Editing a minibinder against 4-carboxymuconolactone decarboxylase

The target is 4-carboxymuconolactone decarboxylase from Actinomycetota, possibly a single domain of it: MDGPVMRLPPLDESDLSEEQEALRRSVVGTRTGLGEDVWQRGPFGVWQHAAGVGQPSCDLGAAVRFGTQIPGDLREAAICTVGAFYKSKFEFAAHKAIGIAEGLSSAALDRLAKGESPGWTEGLDAVHRYTISLLEQHMVTEELHSEIVALLGHRGAVELVTTIGYYSLISLTLNAFDVQLPTDMTDPWPMR

The starting design is a 63-residue minibinder: SLAEFLLTQLFKFAKDNDITDADEVVEEFLELVKSGDASDYGVGPEDIDELEKVAYFFQLVNP

Co-folded model of the target and the binder:
């Protein structure tokens, strides 16, 4: 392992508390793949240092990813907007790829990363404006609320807000502990 | 970049085949690439080394 992967010390599996071990098993049980130990990487690596908040955070992530009815392109537009707002290179790299797989334009996401208009229309534009309003103005107008409810229903509006909040948590977590990208991934904000 | 492209193709493969288990996605897509059958994704055997690095990141971001 070349250099620190985050601003936290590495953990030794043999030194984990009972609570940490339970979180490790939960994470590994769904990610027994190729490469290095995932339980020590990304947001999971951060949460291993504080399993009491880590496990509920993982559970919320699963609910956001698998328990919502938001169309995938709208969901990823919101998440990429959050990632660009916080300049979270790890979150943006991941969700740019997901967003493209869900049908978002790579060029639109590149503009978003630069702080430019992504050029979205219809539902994508509404979701982008809603997300920015919450992040920058800390509220939404009645009109913008009505747009989102017309698009997603009341359940979908609550799911969207929860998604925005969760990925804000993720962005702050990744930024606070300087969680590194793989070398080959694009960092849109290398000089910040 | 090649890494961004390969990551995108992993998510597309998962969606196309309704696979939610990240380890299963990686295993099946790597087998497809190794057998030379991933041309519809624009991924060939020459991409395997980079794909293995990208698969690690895919598993991190796909809980």
């Amino acid at each position: 392992m070349d250099g620190p992967v985050m601003r936290l010390p590495p953990l030794d599996e043999s030194d984990l508390s009972e609570e940490q071990e339970a979180l490790r098993r939960s994470v590994v049980g769904t990610r027994t793949g190729l490469g290095e130990d995932v339980w020590q990487r990304g947001p999971f690596g951060v949460w291993q240092h504080a399993a009491g908040v880590g496990q509920p955070s993982c559970d919320l992530g699963a609910a956001v990813r698998f328990g919502t009815q938001i169309p995938g392109d709208l969901r990823e537009a919101a998440i990429c907007t959050v990632g660009a707002f916080y300049k979270s290179k790890f979150e943006f790299a991941a969700h740019k790829a997901i967003g493209i797989a869900e049908g978002l334009s790579s060029a639109a996401l590149d503009r978003l990363a630069k702080g430019e208009s992504p050029g979205w229309t219809e539902g994508l534009d509404a979701v982008h404006r809603y997300t920015i309003s919450l992040l920058e103005q800390h509220m939404v107008t009645e009109e913008l609320h009505s747009e989102i409810v017309a698009l997603l229903g009341h359940r979908g509006a609550v799911e969207l807000v929860t998604t925005i909040g969760y990925y804000s948590l993720i962005s702050l977590t990744l930024n606070a502990f300087d969680v590194q990208l793989p070398t080959d991934m694009t960092d849109p904000w290398p000089m910040r | 970049s090649l890494a961004e492209f390969l990551l995108t193709q992993l998510f597309k493969f998962a969606k196309d085949n309704d696979i939610t288990d990240a380890d299963e996605v990686v295993e099946e897509f790597l087998e497809l690439v190794k057998s030379g059958d991933a041309s519809d994704y624009g991924v060939g055997p020459e991409d395997i080394d980079e794909l293995e690095k990208v698969a690690y990141f895919f598993q991190l971001v796909n809980p």

Binder helix 1 lays L7, T8 and F11 along a target helix bearing A97, I98 and I100, flanked by salt bridges from binder E4 and K15 to target K96 and E102. Binder helix 4 sets F57, L60 and V61 around target F90, while helix 2 meets the target loop spanning R31 to L34. The binder's tail ends beside target F44 and R65.

All structures and outcomes here come from computation, not from experiment. Each variant is made from the best design so far, the incumbent, and compared with it. Edits always name binder positions and carry forward only when their variant becomes the incumbent.

1. D23H replaces a helix 2 aspartate that touches target R31 and hydrogen-bonds to the backbone of target T32. Swapping it in is predicted to leave a weaker binder. Histidine touches target G33 instead, and binder Y56 and Q59 lose their hydrogen bonds to target R41 and R31. The ring may unsettle the fit along this loop.

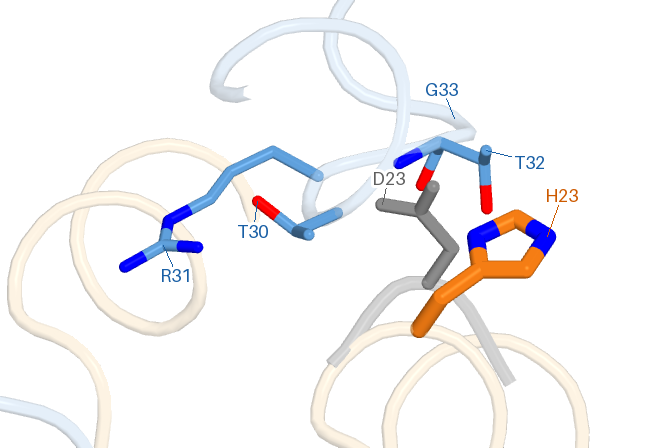
D23H beside target R31, T32 and G33, with the old side chain gray, the new one orange and target residues blue. Each close-up shows one of several predicted models, with close polar atoms joined by dashes; the description keeps to bonds found in a majority of the models.

2. T8M lengthens a helix 1 side chain that rests against target I100. With this edit, the binder's modelled hold loosens. Methionine reaches target A97 as well, but binder F11 loses that contact, and binder S1 and A3 let go of target D184. Despite gains elsewhere, the long side chain may nudge helix 1 out of place.

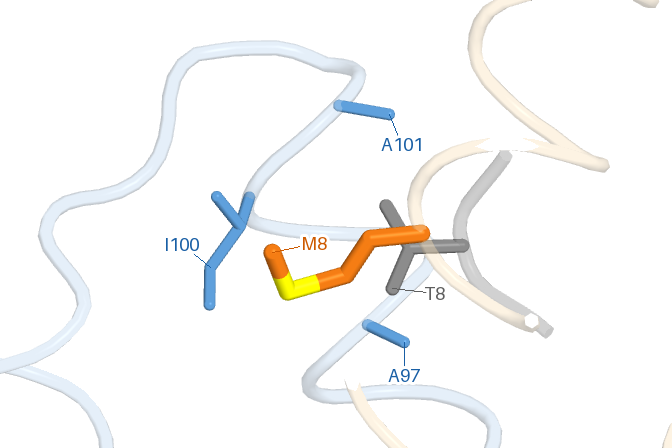
T8M with target A97, I100 and A101.

3. E4D shortens the helix 1 glutamate that forms a salt bridge with target K96 and hydrogen bonds with target T186. Under this variant, interaction is predicted to be favoured, and it becomes the incumbent. Aspartate gives up the salt bridge but keeps the hydrogen bonds and nestles against T186. A snug polar fit seems worth more here than the charge pair.

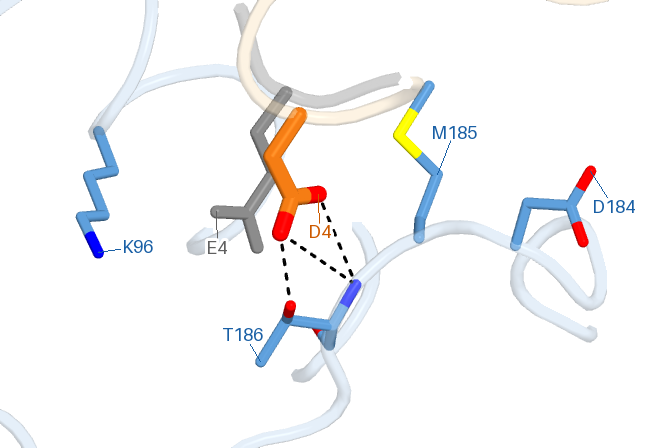
E4D among target K96, D184, M185 and T186.

4. F57V removes a helix 4 ring lodged among target F90, A94, L181, P182 and M185. Predicted affinity falls sharply. Valine reaches only P182 and M185, and binder V61 also loses target F90. The small branched side chain probably leaves much of a hydrophobic pocket empty.

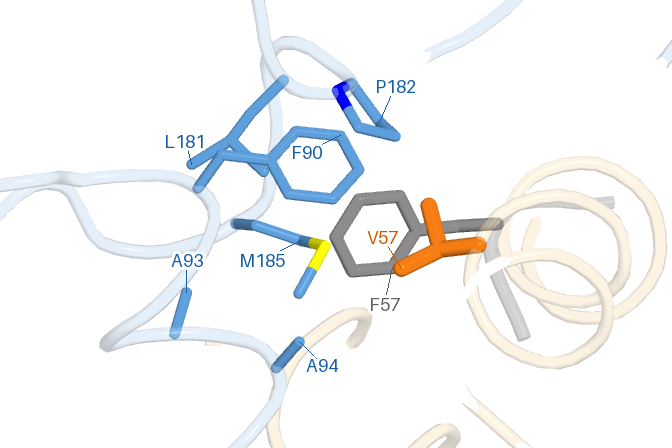
F57V with target F90, A94, L181, P182 and M185.

5. F11Y/N62L adds a hydroxyl to the helix 1 ring lying on target A97 and I98, and replaces a tail residue whose backbone hydrogen-bonds to target R65. The pair is expected to leave a much weaker binder. Tyrosine keeps the ring's contacts, while leucine loses the bond and only grazes target R31. Either a hydroxyl in nonpolar surroundings or the detached tail could be responsible.

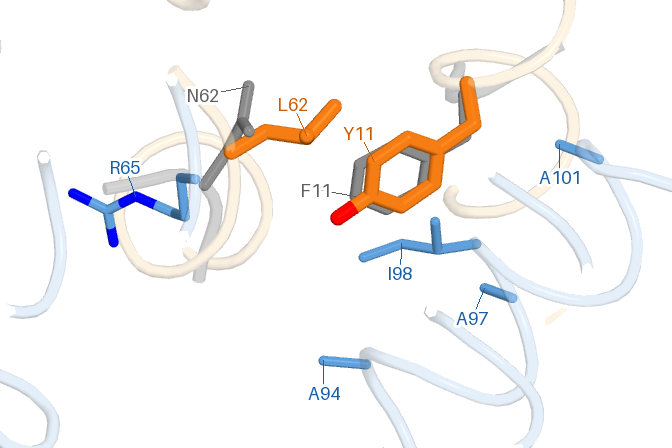
F11Y/N62L with target R65, A97 and I98.

6. D23N/V61D neutralises the aspartate lying along target R31, T32 and G33, and puts a charge where helix 4 meets target F90 and A94. The computed hold loosens greatly. Asparagine loses G33, while the new aspartate leaves F90 and bonds to target R65 and H95. Those bonds may not repay the cost of stripping water from a charge, though the two edits are not separated.

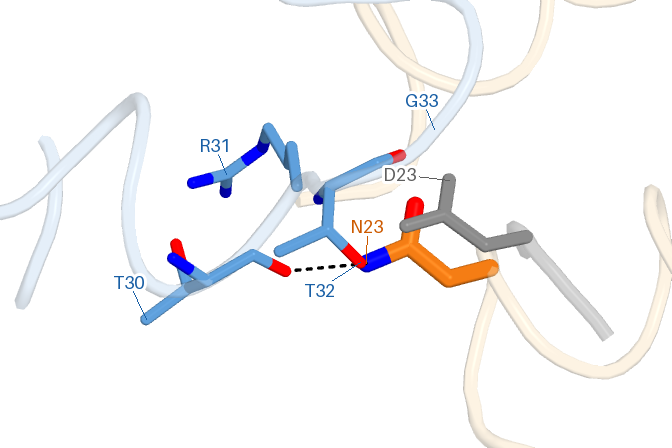
D23N beside target R31, T32 and G33.

7. D4L/P63Q replaces the aspartate bonded to target T186 and the terminal proline, which skims target R31, F44 and R65. Interaction is predicted to be disfavoured. Glutamine hydrogen-bonds to R31 and, through its backbone, to R65. Leucine abandons T186 for target K96, A97 and I100, and binder S1 loses its bond to target D184. Losses at the start of helix 1 plausibly outweigh the tail's gains.

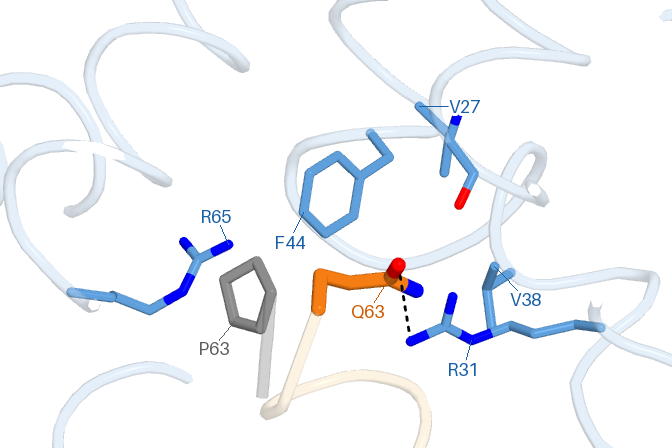
P63Q with target R31, F44 and R65.

8. T8V/P63W exchanges the threonine beside target I100 for a nonpolar residue of similar shape, and the lightly engaged terminal proline for a large ring. Predicted affinity rises, and both edits enter the incumbent. Valine touches target A97 and I100 without the losses seen with methionine, while tryptophan lies against target R31 and R65. Better surface coverage at either site could explain the gain.

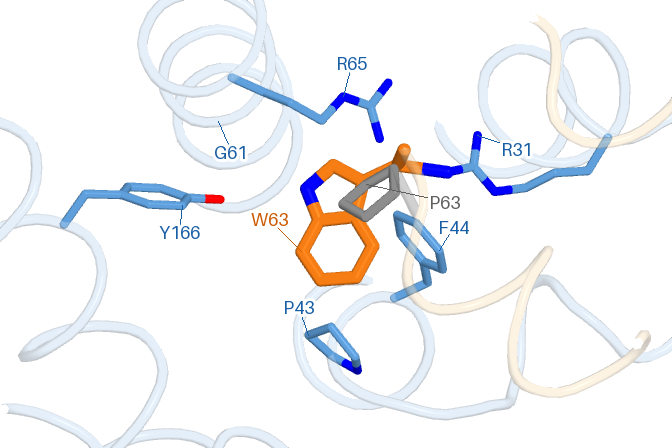
P63W with target R31, F44 and R65.

9. D4Y puts an aromatic ring in place of the aspartate that hydrogen-bonds to target T186. Swapping it in is predicted to leave a far weaker binder. Tyrosine spreads over target A93, K96, A97, M185 and T186, but the hydrogen bonds vanish, as does the one from binder S1 to target D184. Broader contact apparently cannot replace this polar anchor.

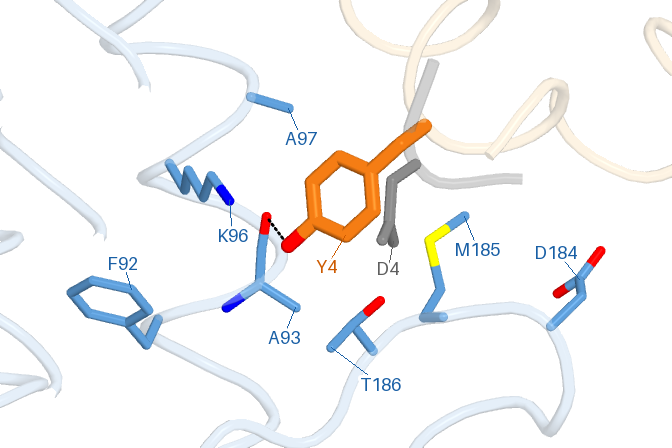
D4Y among target A93, K96, A97, M185 and T186.

10. L7Y/F57Y changes the helix 1 leucine touching target A97 and M185, and the ring in the pocket by target F90. With both tyrosines, the modelled hold loosens markedly. Binder Y7 gains target A94, while binder Y57 bonds to the backbone of F90 but loses target A94 and L181. The enlarged side chains may crowd each other, although either alone might be costly.

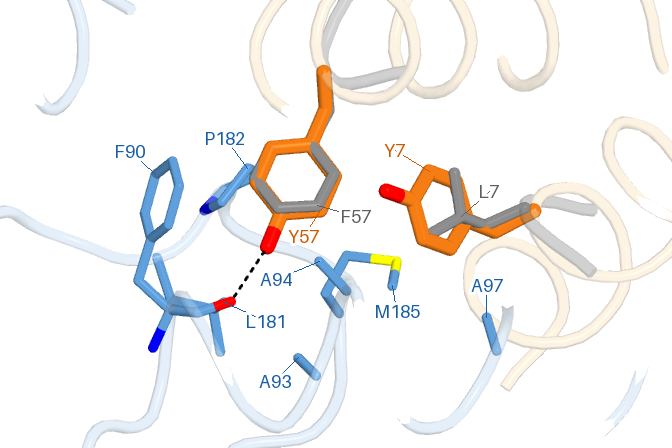
L7Y/F57Y with target F90, A94, A97, L181 and M185.

11. F57M/V61K replaces two helix 4 residues that both touch target F90 and A94. Under this variant, interaction is predicted to be strongly disfavoured. Methionine lacks the ring's contacts with target L181 and M185. Lysine leaves F90 and bonds to target H95, but brings its positive charge near target R65. Poorer pocket filling and repulsion may both contribute.

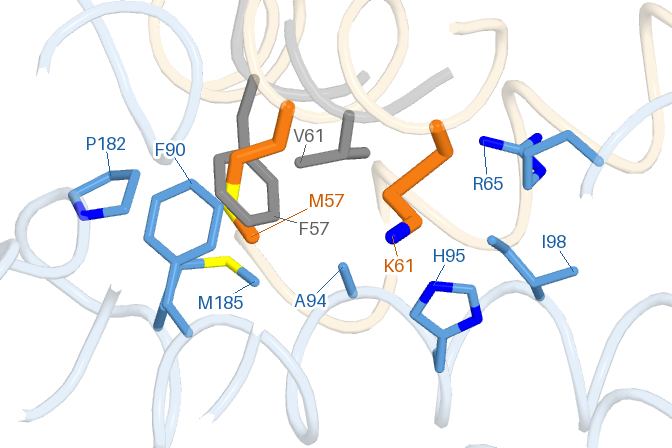
F57M/V61K with target R65, F90, A94, H95 and M185.

12. K12I/Y56F changes a helix 1 lysine touching target A101, and a helix 4 tyrosine that touches target L34 and R41 and hydrogen-bonds to target D37. Computed affinity holds about steady, so the incumbent stays. Isoleucine still meets A101, while phenylalanine keeps only R41. The tyrosine's hydrogen bond seems to matter little, unless isoleucine offsets its loss.

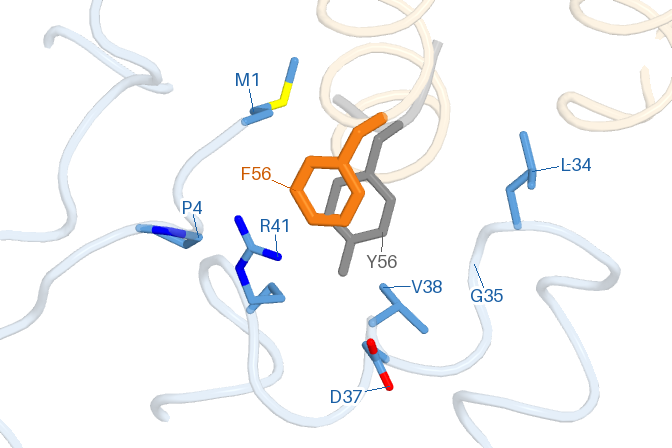
Y56F beside target L34, D37 and R41.

13. F11Y/K12A alters neighbours on helix 1, the ring against target A97 and I98 and the lysine against target A101. The pair is expected to leave a much weaker binder. Tyrosine keeps the same partners and alanine scarcely reaches A101, so the contacts do not explain so large a drop. Both variants containing F11Y fare badly, which casts suspicion on the hydroxyl without isolating it.

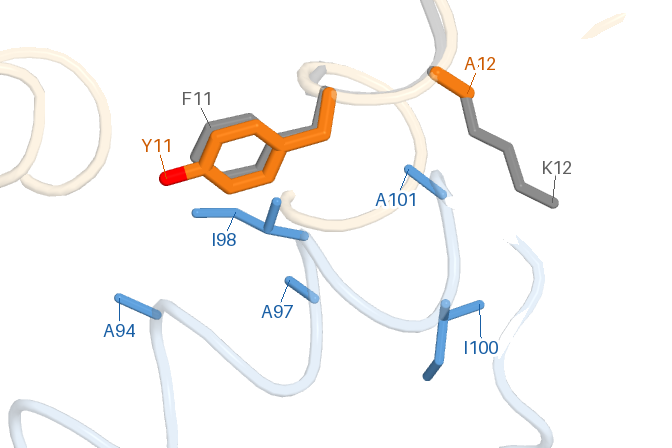
F11Y/K12A with target A97, I98 and A101.

14. A3N/L60E replaces the helix 1 alanine beside target D184 and the helix 4 leucine among target R41, F44 and F90. The predicted hold loosens. Asparagine still touches D184, while glutamate gains target G42 and a salt bridge to R41 but loses F44. A charge may sit poorly beside these aromatic rings, though A3N could share the blame.

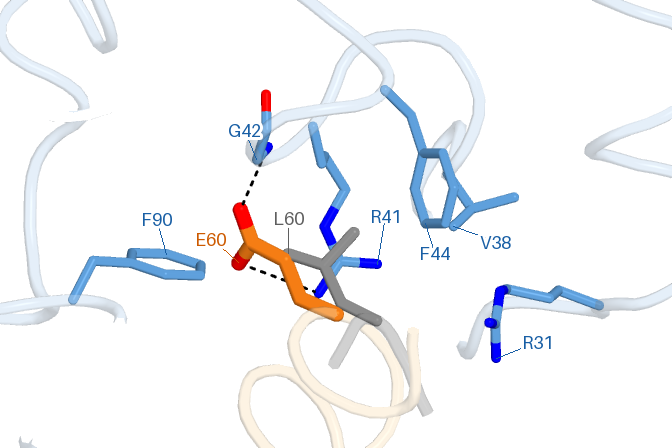
L60E among target R41, G42, F44 and F90.

15. E50M/Q59L changes two helix 4 residues: a glutamate close to the like charge of target D184, and a glutamine that touches target L34 and bonds through its backbone to target R31. Interaction is predicted to be favoured, and this variant becomes the incumbent. Methionine keeps the D184 contact without the charge, and leucine stays on L34, though the R31 bond goes. Relief of repulsion, a better hydrophobic match or both may account for the gain.

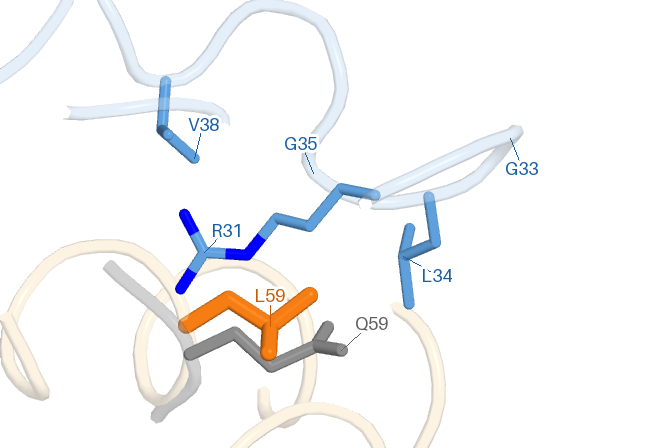
Q59L beside target R31, L34 and V38.

16. D23Q/W63N replaces an aspartate now salt-bridged to target R31, and the tryptophan, which in this incumbent lies against target S26, V27, F44 and C58. Predicted affinity is about level, and the incumbent stays. Glutamine touches R31 without the salt bridge, and asparagine only brushes R31 and F44. Neither the charge pair nor the large terminal ring appears essential.

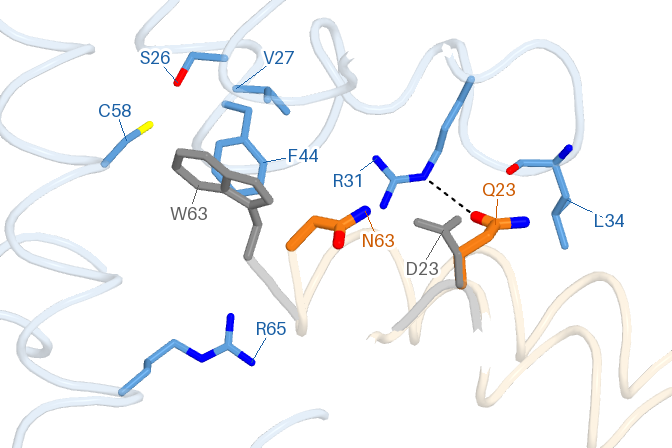
D23Q/W63N with target S26, V27, R31, F44 and C58.

17. D4L/F11W removes the aspartate bonded to target T186 and enlarges the ring on target A97 and I98. Swapping in the pair is predicted to leave a far weaker binder. The binder cannot be placed reliably, so no new contacts can be described. A lost anchor and an oversized ring would fit the earlier results, but that is conjecture.

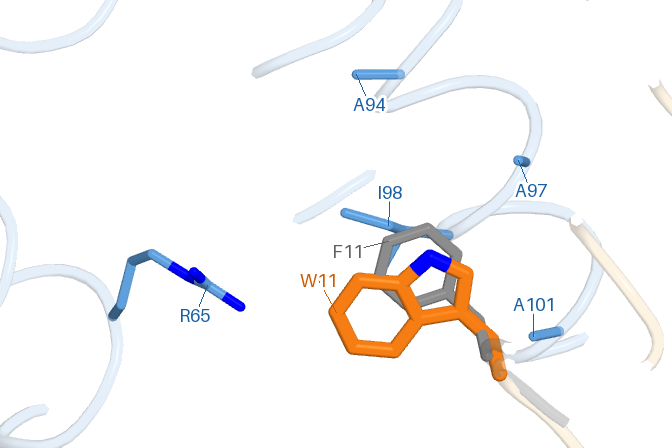
F11W with target A94, A97, I98 and A101.

18. Y56E/W63N removes two rings, the tyrosine against target L34, D37, V38 and R41 and the tryptophan against target S26, V27, F44 and C58. The modelled hold is essentially unchanged, and the incumbent stays. Glutamate hardly reaches R41, while asparagine meets target R31 and F44 and bonds through its backbone to target R65. Both rings seem to contribute less than their broad contacts suggest.

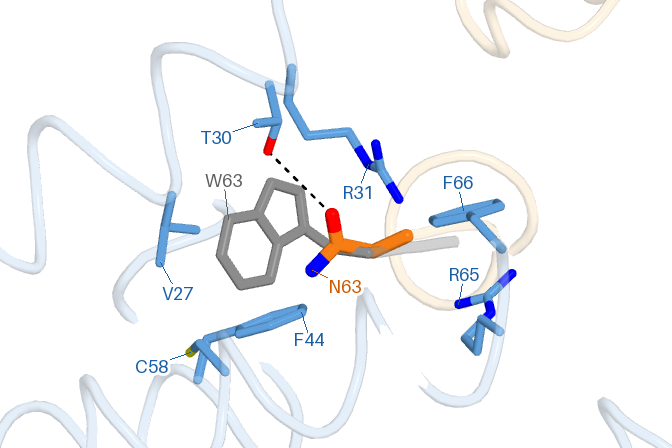
W63N with target V27, R31, F44, C58 and R65.

The best design overall is variant 15, which carries E4D/T8V/E50M/Q59L/P63W. It has a confidently modelled interface and is predicted to bind far better than the starting design.

Its sequence is: SLADFLLVQLFKFAKDNDITDADEVVEEFLELVKSGDASDYGVGPEDIDMLEKVAYFFLLVNW

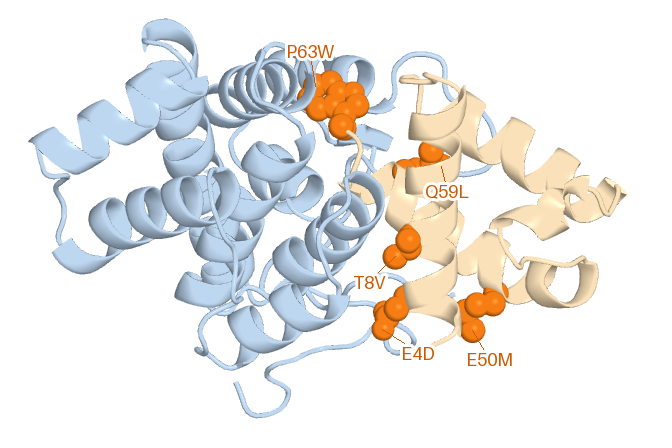
The whole final complex, with the target pale blue, the binder pale orange and the side chains that differ from the start as orange spheres.

The predictions favour a closely fitted hydrophobic core. Binder F57 fills the pocket formed by target F90, A94, L181, P182 and M185, with binder L60 and V61 alongside. On helix 1, binder L7, V8 and F11 cover target A97, I98 and I100. Phenylalanine appears best at positions 11 and 57, and aliphatic residues at 7, 60 and 61, although among these only position 57 is tested alone. Position 8 seems to need a compact side chain.

At the edge of that core, the predictions favour aspartate at binder position 4, hydrogen-bonded to target T186. They also favour, as a pair, uncharged methionine at 50 beside target D184 and leucine at 59 against target L34. Binder positions 56 and 63 look tolerant, and position 23 appears to accept glutamine more readily than histidine.

The changes to avoid, on these predictions, are bulky residues at binder position 4, a long side chain at 8, a smaller one at 57, tyrosine at 7, 11 or 57, and charges at 60 or 61, even where they offer a new hydrogen bond or salt bridge.